Nanobody recognition of a Lactococcus prophage protein

The surface that the nanobody covers on this Lactococcus prophage protein is made of a short helix and the loops and strands beside it, and it mixes aromatic side chains with charged ones. All effects on binding described here, like the structures, are computed and not measured.

Target sequence: MQAKYRGQLVEVWKISHRPIRETWVRHAFEQERLSWNEWNKNVLNFESISGDLALVGDFLIQKDGRRFHVVSRENVQRDLVFIDTEANYKIGN

Starting nanobody: EVQLQASGGGLVQPGGSLRLSCAASGITISYYTMSWYRQAPGKQREVVATITRLGTAHYQDSVEGRFTISRDMAKNTVYLQMNSLKPEDTAVYFCNARDVFTPEDEYWGQGTQVTVSS

This is the structural model for those sequences.
């Protein structure tokens, strides 16, 4: 799904154990840039400069296919403005 | 039916070595994250070593440099070579296969006892 983060368009994935529909997320797992933590299945391992913690229920974001950032579920309404992408799509067309 | 058959445990003296084997059937190990866990009496089960789909190994700090995880794709088997064994390594060791995307999709082997004692 897509949102604005600090005024920029980003790809967003709500971190969960549900089947992953987001192609960029599946690729990241396949490339081992993401993995589920071995001690705690609710922790997502990801490439982070600052050592940020990513938990199930938090939001993983990616800009331009590059670095990952995490927005906590407590900060999502402050930091993300979600975009209704269905309004911009031609369904089955 | 998925089975992970762990073997190779036993009684050894401190400083000794053991090699654990985990033979898998019903899955192909190259599609999974393969791990060895251990559980000492009264303690929580903990990950010891992991080998990813791409073959990258990760270790718990207390065993790094002493233990080596590896796999043989032709035999569909994962190994744990344990060198310089210490009494603190005494535990039941379990093999685990976990789906890359959905960590709740996992299989556990039967445990094999490792005892390090004088």
């Amino acid at each position: 799904m897509q949102a604005k983060y600090r005024g920029q368009l980003v790809e967003v994935w709500k971190i969960s154990h549900r089947p992953i529909r987001e192609t960029w997320v599946r690729h990241a797992f396949e490339q081992e840039r993401l993995s589920w933590n071995e001690w705690n299945k609710n922790v997502l391992n990801f490439e982070s400069i600052s050592g940020d913690l990513a938990l199930v229920g938090d939001f993983l974001i990616q800009k331009d296919g590059r670095r990952f950032h995490v927005v906590s579920r407590e900060n999502v309404q402050r930091d993300l403005v979600f975009i209704d992408t269905e309004a911009n799509y031609k369904i089955g067309n | 039916e998925v089975q992970l058959q762990a073997s190779g445990g036993g009684l050894v003296q401190p400083g000794g070595s053991l090699r654990l084997s985990c033979a898998a059937s019903g899955i192909t190990i190259s599609y999974y994250t393969m791990s060895w866990y251990r559980q000492a009496p009264g303690k929580q089960r903990e990950v010891v070593a992991t080998i990813t789909r791409l073959g990258t190994a990760h270790y718990q700090d207390s065993v790094e440099g002493r233990f080596t995880i590896s796999r043989d794709m032709a035999k569909n088997t994962v190994y744990l070579q344990m060198n310089s064994l210490k009494p603190e390594d005494t535990a039941v060791y379990f093999c685990n296969a976990r789906d890359v995307f959905t960590p709740e999709d996992e299989y556990w082997g039967q445990g094999t006892q490792v005892t390090v004692s004088s």

Numbering runs sequentially along each chain, without an antibody scheme. At the start, the binder's CDR2 meets target E32 and E38, its framework touches target E38 and W39, and its CDR3 extends from target H17 across the helix to W36 and K41. Each variant is built on and compared with the baseline, the best design so far. Mutations are always in the binder.

The first variant combines L54G and F101T. L54 lies against target E32, while F101 rests on target I20, R26, F29 and E30. The variant is a predicted loss, binding far worse. No reliable pose emerges, plausibly because both mutations strip away nonpolar surface.

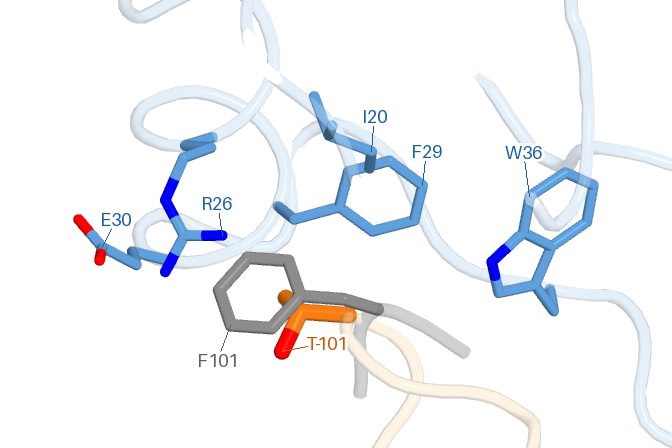
F101T laid onto the earlier pose near target I20, R26, F29, E30 and W36, with the old side chain gray, the new one orange and the target's residues blue. Here and below, any dashes link polar atoms that lie close in one sampled model; the description keeps to bonds found in a majority of the models.

R53P, T56R, V100R and E104L come together. R53 and T56 graze target E32, V100 contacts target F29, and E104 hydrogen-bonds to target H17. By the model's reckoning, this variant is a stronger binder, and it becomes the baseline. R56 forms a salt bridge with E32, L104 lies against H17, and L54 now reaches target Q31, while P53 and R100 make only glancing contact. The new charge pair may help, but no mutation is isolated.

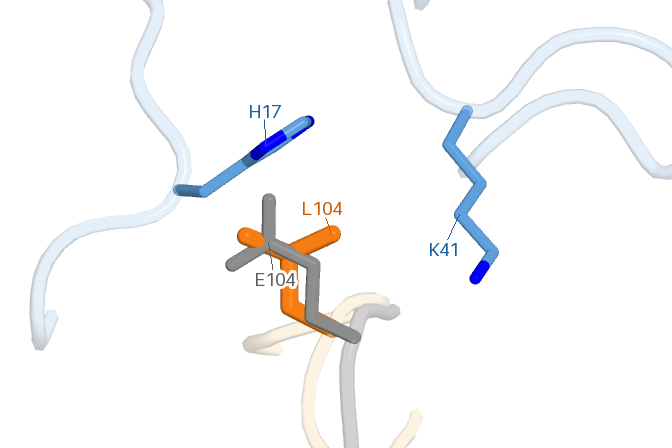
E104L beside target H17 and K41.

H58F and F101L alter a histidine with no steady contact and the phenylalanine on the target's helix. Carrying them, the binder is greatly impaired in predicted binding. F58 finds no partner. L101 keeps target F29 and a backbone hydrogen bond to target W36 but loses I20, R26 and E30, which suggests that leucine is too small to span the patch.

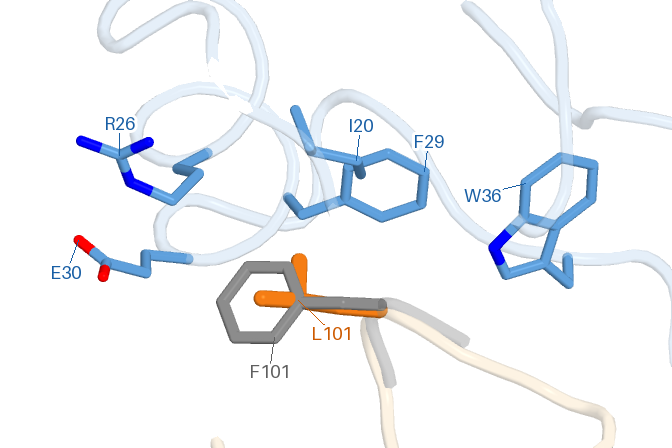
F101L among target I20, R26, F29, E30 and W36.

P53R and L54R replace a proline that skims target E32 and a leucine lying on target Q31 and E32. The variant is expected to bind worse and is dropped. R53 gains backbone hydrogen bonds, and both it and R100 pair with target E30, but R54 loses Q31. Extra charge pairs perhaps cannot repay the loss of the leucine's fit or the proline's rigidity.

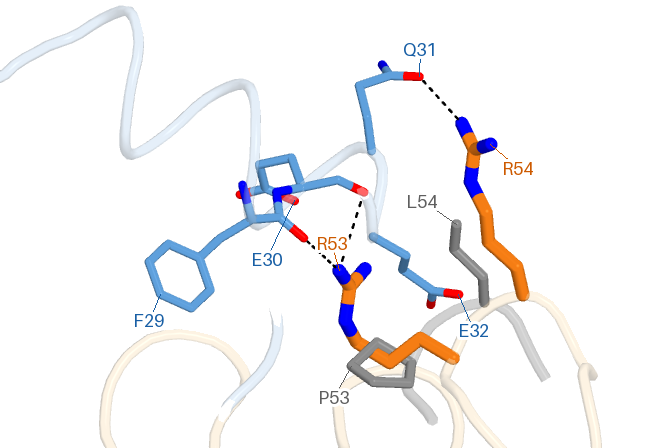
L54R and P53R near target F29, E30, Q31 and E32.

F101L returns with L104N, changing the residues on the target's helix and on target H17. The model rates this variant a weaker binder than the baseline. L101 holds target I20 and F29 but not R26 or E30, and N104 only brushes H17. Reduced nonpolar contact at both sites is a likely cause.

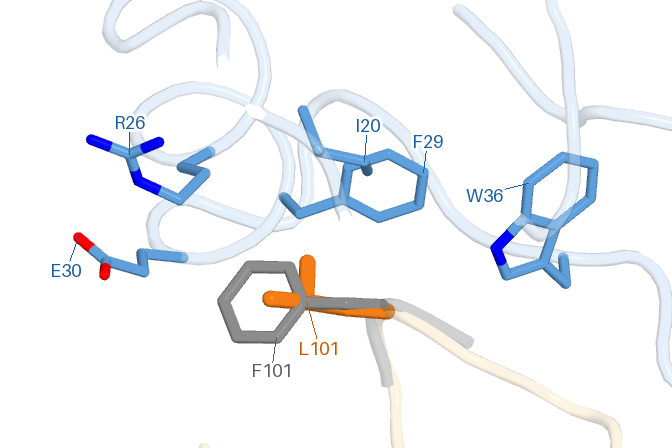
F101L with target I20, R26, F29, E30 and W36.

T52Y and E106D affect a hydrogen bond to target E32 and a salt bridge with target K41, respectively. With these mutations, the binder is impaired in predicted binding. Y52 reaches target S35 and E38 but gives up the bond to E32, and the shorter D106 loses K41. Either loss could account for the decline.

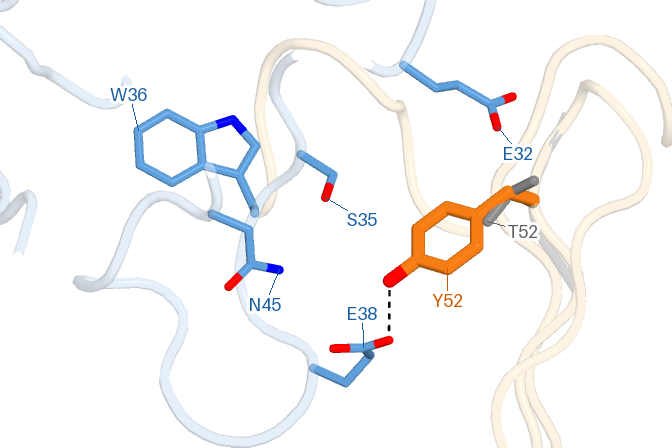
T52Y near target E32, S35, W36, E38 and N45.

L54V shortens the leucine on target Q31 and E32, and P103M replaces a proline seated against target H17, W36 and K41. The variant is computed to bind far worse. V54 loses Q31, and although M103 spreads to target N37 and E38, binder R98 leaves K41. Proline may hold CDR3 in a shape that a flexible side chain does not preserve.

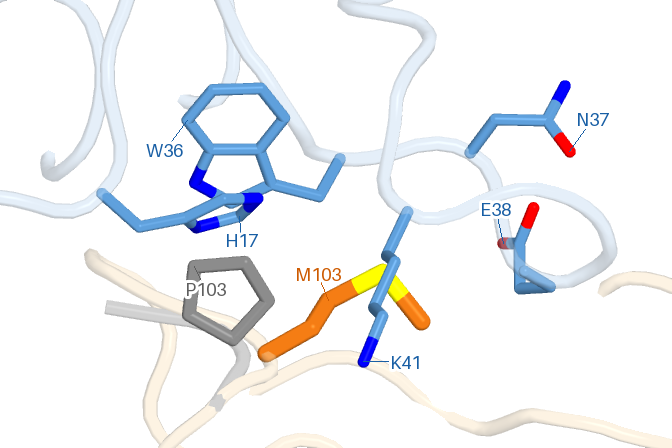
P103M among target H17, W36, N37, E38 and K41.

T33V and H58K change residues with no steady contact on the target. By the model's reckoning, the variant binds more strongly, and both mutations join the baseline. K58 forms a salt bridge with target E38, although binder Y37 loses its hydrogen bond to that residue's backbone. V33 remains out of contact, so the charge pair is the more evident explanation, though it is not tested alone.

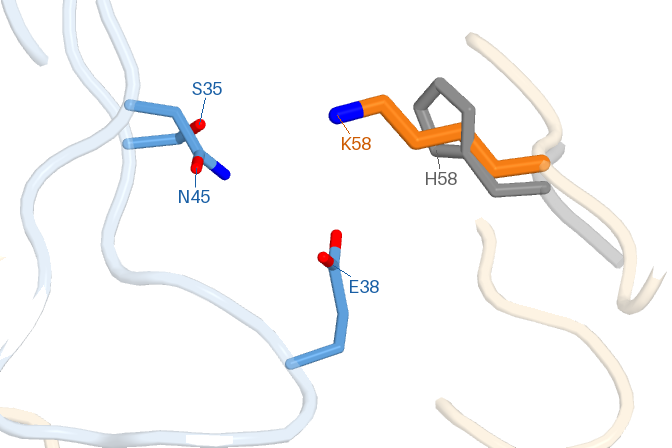
H58K near target S35, E38 and N45.

L54N and F101L alter the contacts with target Q31 and E32 and with the patch around target F29. Carrying this pair, the binder is severely impaired in modelled binding. N54 adds hydrogen bonds to target E30 and E32 but loses Q31, and L101 loses E30. Polar bonds on an exposed surface compete with water and may be a poor exchange for nonpolar contact.

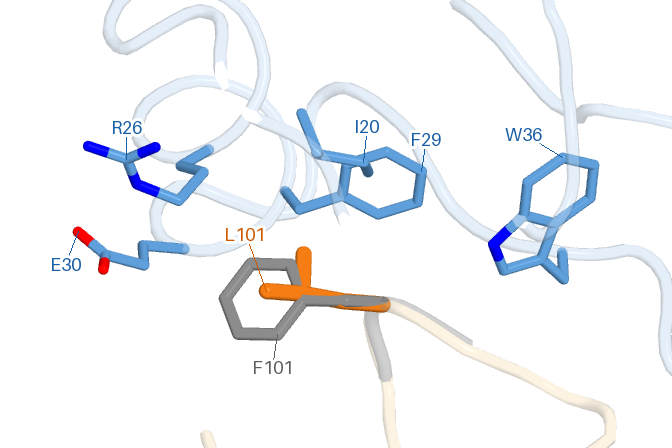
F101L against target I20, R26, F29, E30 and W36.

T52S, P53R, L54V and P103E rework the CDR2 stretch along target E32 and the proline against target H17, W36 and K41. The variant is another candidate to drop, with far worse predicted binding. It has no dependable pose, so contacts cannot apportion the blame, though removing both prolines may loosen the loops.

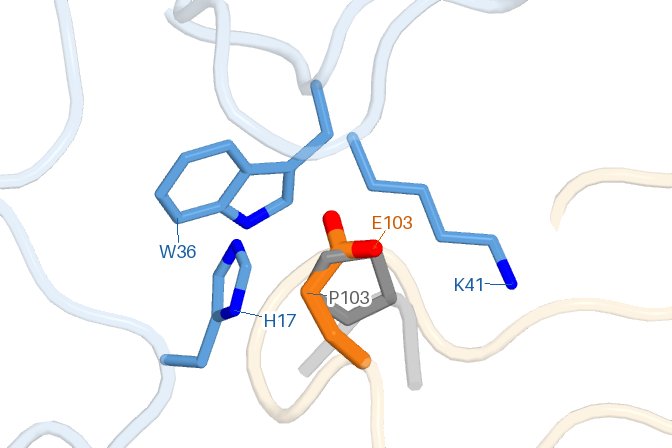
P103E laid onto the earlier pose beside target H17, W36 and K41.

R100V and L104D replace an arginine that grazes target F29, E30 and W36 and the leucine on target H17. The model makes this variant a much weaker binder. The pose shifts, bringing V100 against target H69 and leaving D104 without a partner. The starting design held the original site with valine and an acid at these positions, so local chemistry does not readily explain the shift.

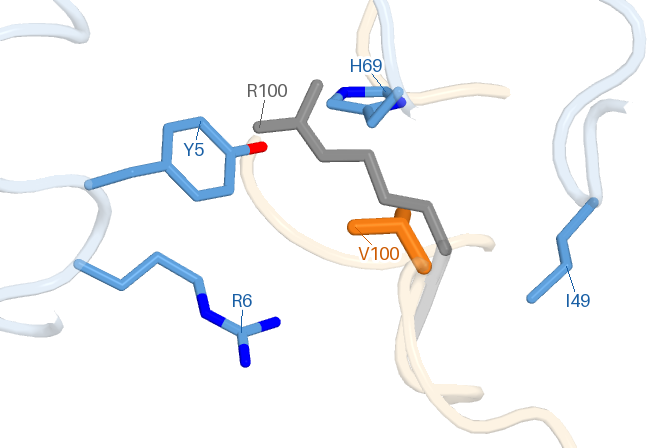
R100V near target Y5, R6, I49 and H69, with the old binder laid onto the new pose.

L54N next accompanies R100Y, changing the leucine on target Q31 and E32 and the arginine at the edge of the target's helix. With both, the binder is greatly impaired in predicted binding. No trustworthy pose is found. Loss of positive charge near acidic target E30 may contribute, as may loss of the leucine.

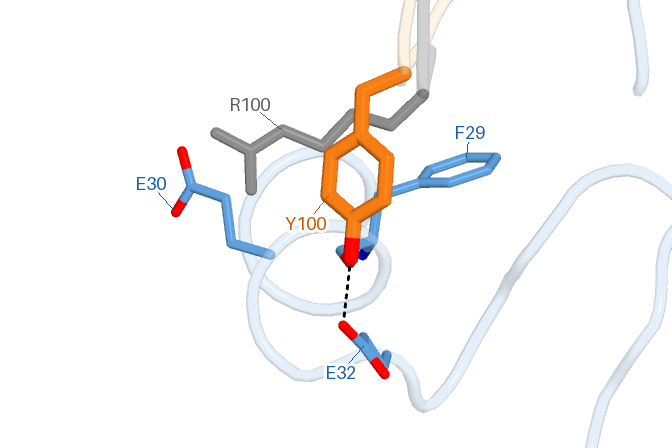
R100Y near target F29, E30 and E32.

T50H, T102M, P103E and L104T alter a contact with target E38 and the CDR3 stretch around target H17. The variant is predicted to bind worse and is set aside. H50 stays on E38, M102 takes over the proline's contacts with target H17, W36 and K41, and E103 moves to pair with target R26. T104 loses H17 and F101 loses target E30, suggesting that the rearranged loop fits less well.

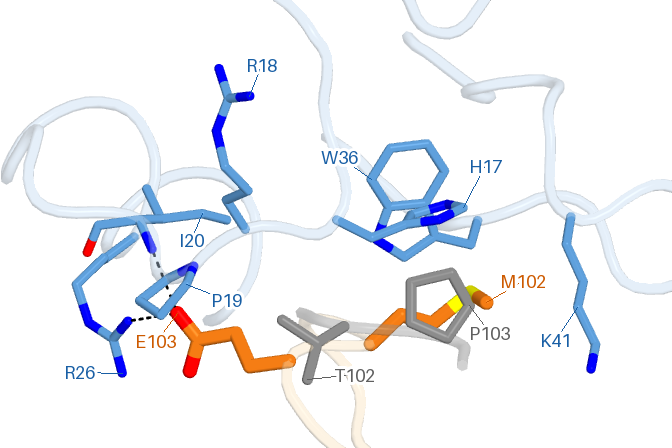
P103E and T102M near target H17, I20, R26, W36 and K41, with the old binder laid onto the new pose.

R100S and F101N replace the neighbouring CDR3 residues that face target F29, E30 and W36. By the model's reckoning, the variant is a far weaker binder. It adopts no reliable pose, probably because small polar side chains leave the patch around F29 uncovered.

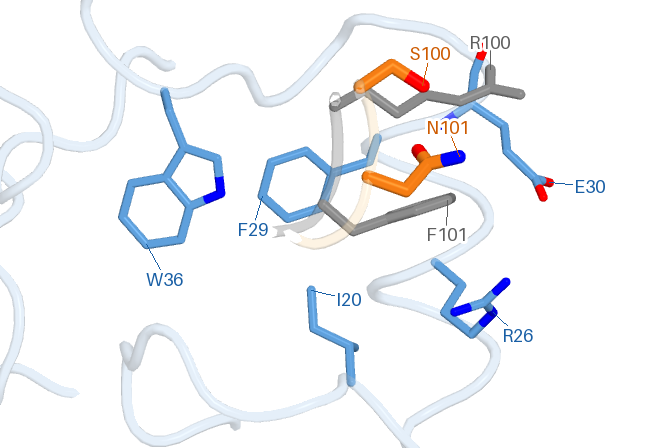
F101N and R100S laid onto the earlier pose near target I20, R26, F29, E30 and W36.

T102N and D105L change a threonine that skims target H17, R18, P19 and W36 and an aspartate with no steady contact. Carrying them, the binder is improved in predicted binding, and both are kept. N102 lies against H17 and hydrogen-bonds to its backbone, which may secure this end of CDR3. L105 makes no steady contact, so any contribution from it is probably indirect.

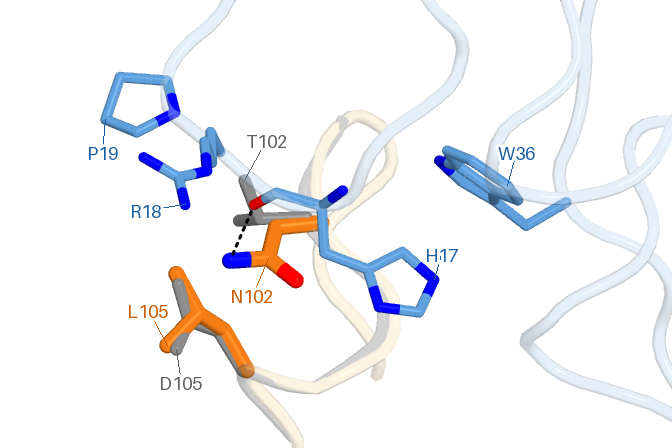
T102N and D105L near target H17, R18, P19 and W36.

K58I and E106Q remove the charges that pair with target E38 and K41. The variant brings no predicted gain or loss, and the baseline stands. I58 rests on E38 and Q106 just reaches K41, while binder R98 and T50 now form a salt bridge and a hydrogen bond, respectively, with E38. These replacements may compensate for the lost pairs.

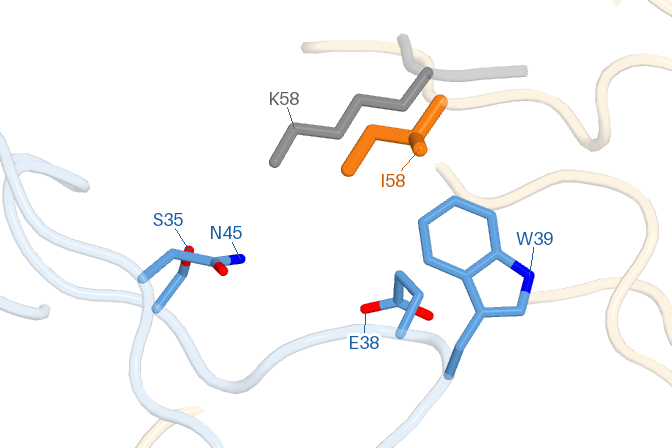
K58I near target S35, E38, W39 and N45.

R56Y, R100F, L104I and E106D alter the salt bridges with target E32 and K41, the light touch on the target's helix, and the contact with target H17. The model judges this variant a much weaker binder. Y56 loses the bridge to E32, whereas I104 and D106 keep their partners and F100 settles on target F29, E30 and E32. Removing both arginines beside this acidic surface is a plausible cause.

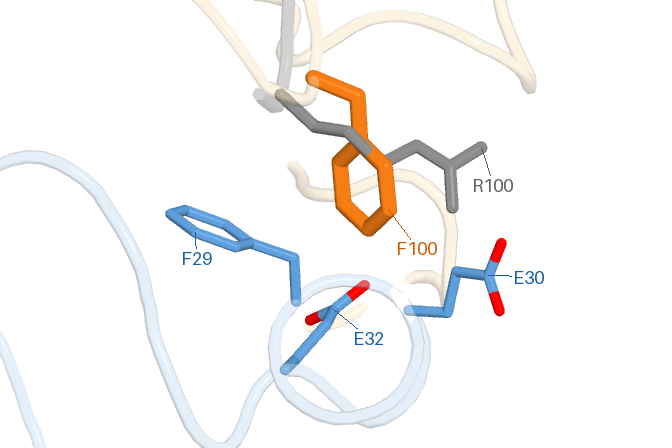
R100F against target F29, E30 and E32.

T50V, L54M, R98N and F101H change residues touching, in order, target E38, Q31 and E32, K41, and the patch around F29. With this set, the binder is heavily impaired in computed binding. V50 and M54 preserve their contacts, but N98 has none and H101 loses target R26 and E30. Relieving the like-charge approach of R98 to K41 does not rescue the variant, and a smaller, more polar ring seems a poor substitute for phenylalanine.

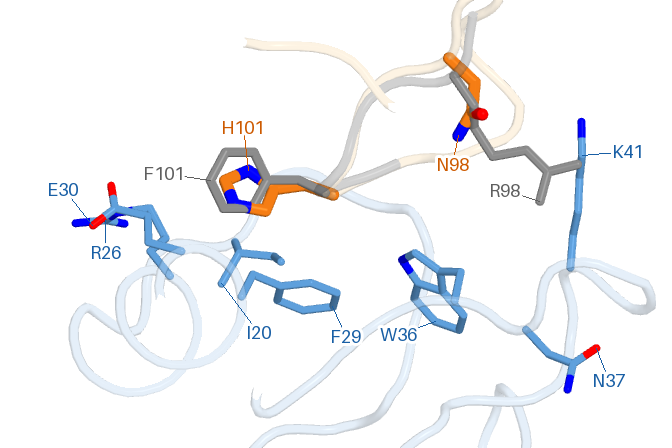
F101H and R98N near target I20, R26, F29, E30, W36, N37 and K41.

P103L and L104H replace the proline against target H17, W36 and K41 and the leucine on H17. The variant is predicted to bind worse and is dropped. Both new residues keep those partners, but N102 loses its hydrogen bond to H17 and R98 leaves K41, again hinting that proline positions its neighbours.

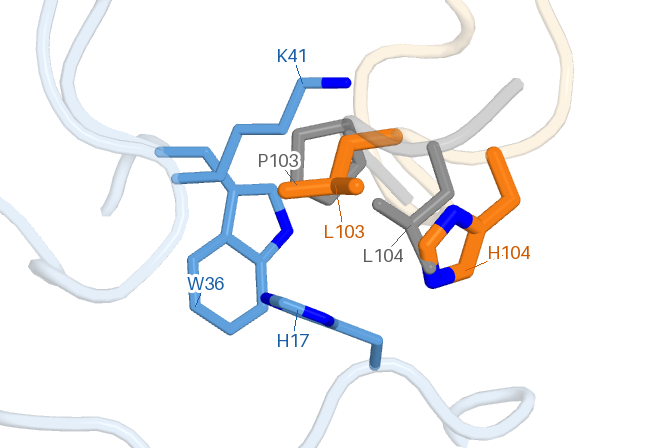
P103L and L104H beside target H17, W36 and K41.

The best design is therefore the baseline reached with T102N and D105L, which also carries T33V, R53P, T56R, H58K, V100R and E104L. It has a confidently modelled interface and is predicted to bind far better than the start.

Final nanobody: EVQLQASGGGLVQPGGSLRLSCAASGITISYYVMSWYRQAPGKQREVVATITPLGRAKYQDSVEGRFTISRDMAKNTVYLQMNSLKPEDTAVYFCNARDRFNPLLEYWGQGTQVTVSS

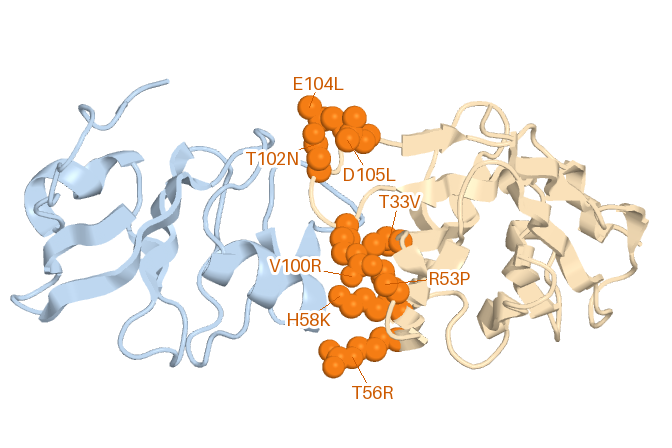
The whole final complex, with the target pale blue, the binder pale orange and the side chains that differ from the start as orange spheres.

Since mutations always come in groups, preferences at single positions remain inferences. In CDR3, the predictions favor phenylalanine at 101 across target I20, R26, F29 and E30, with N102, a rigid P103 and a nonpolar L104 gathered around target H17. In CDR2, they favor a hydrogen-bonding threonine at 52, leucine at 54 on target Q31 and E32, and positive side chains at 56 and 58 facing target E32 and E38. The charges at 58 and 106 appear dispensable when other residues take up E38. Arginine is favored at 100, although its sparse contacts do not show why.

The predictions argue against smaller or more polar residues at 101, against replacing L54, P103 or L104, and against giving up the arginines near the target's acidic residues. Additional hydrogen bonds and salt bridges are not enough in themselves, and the favored designs add them while leaving L54, F101 and P103 in place.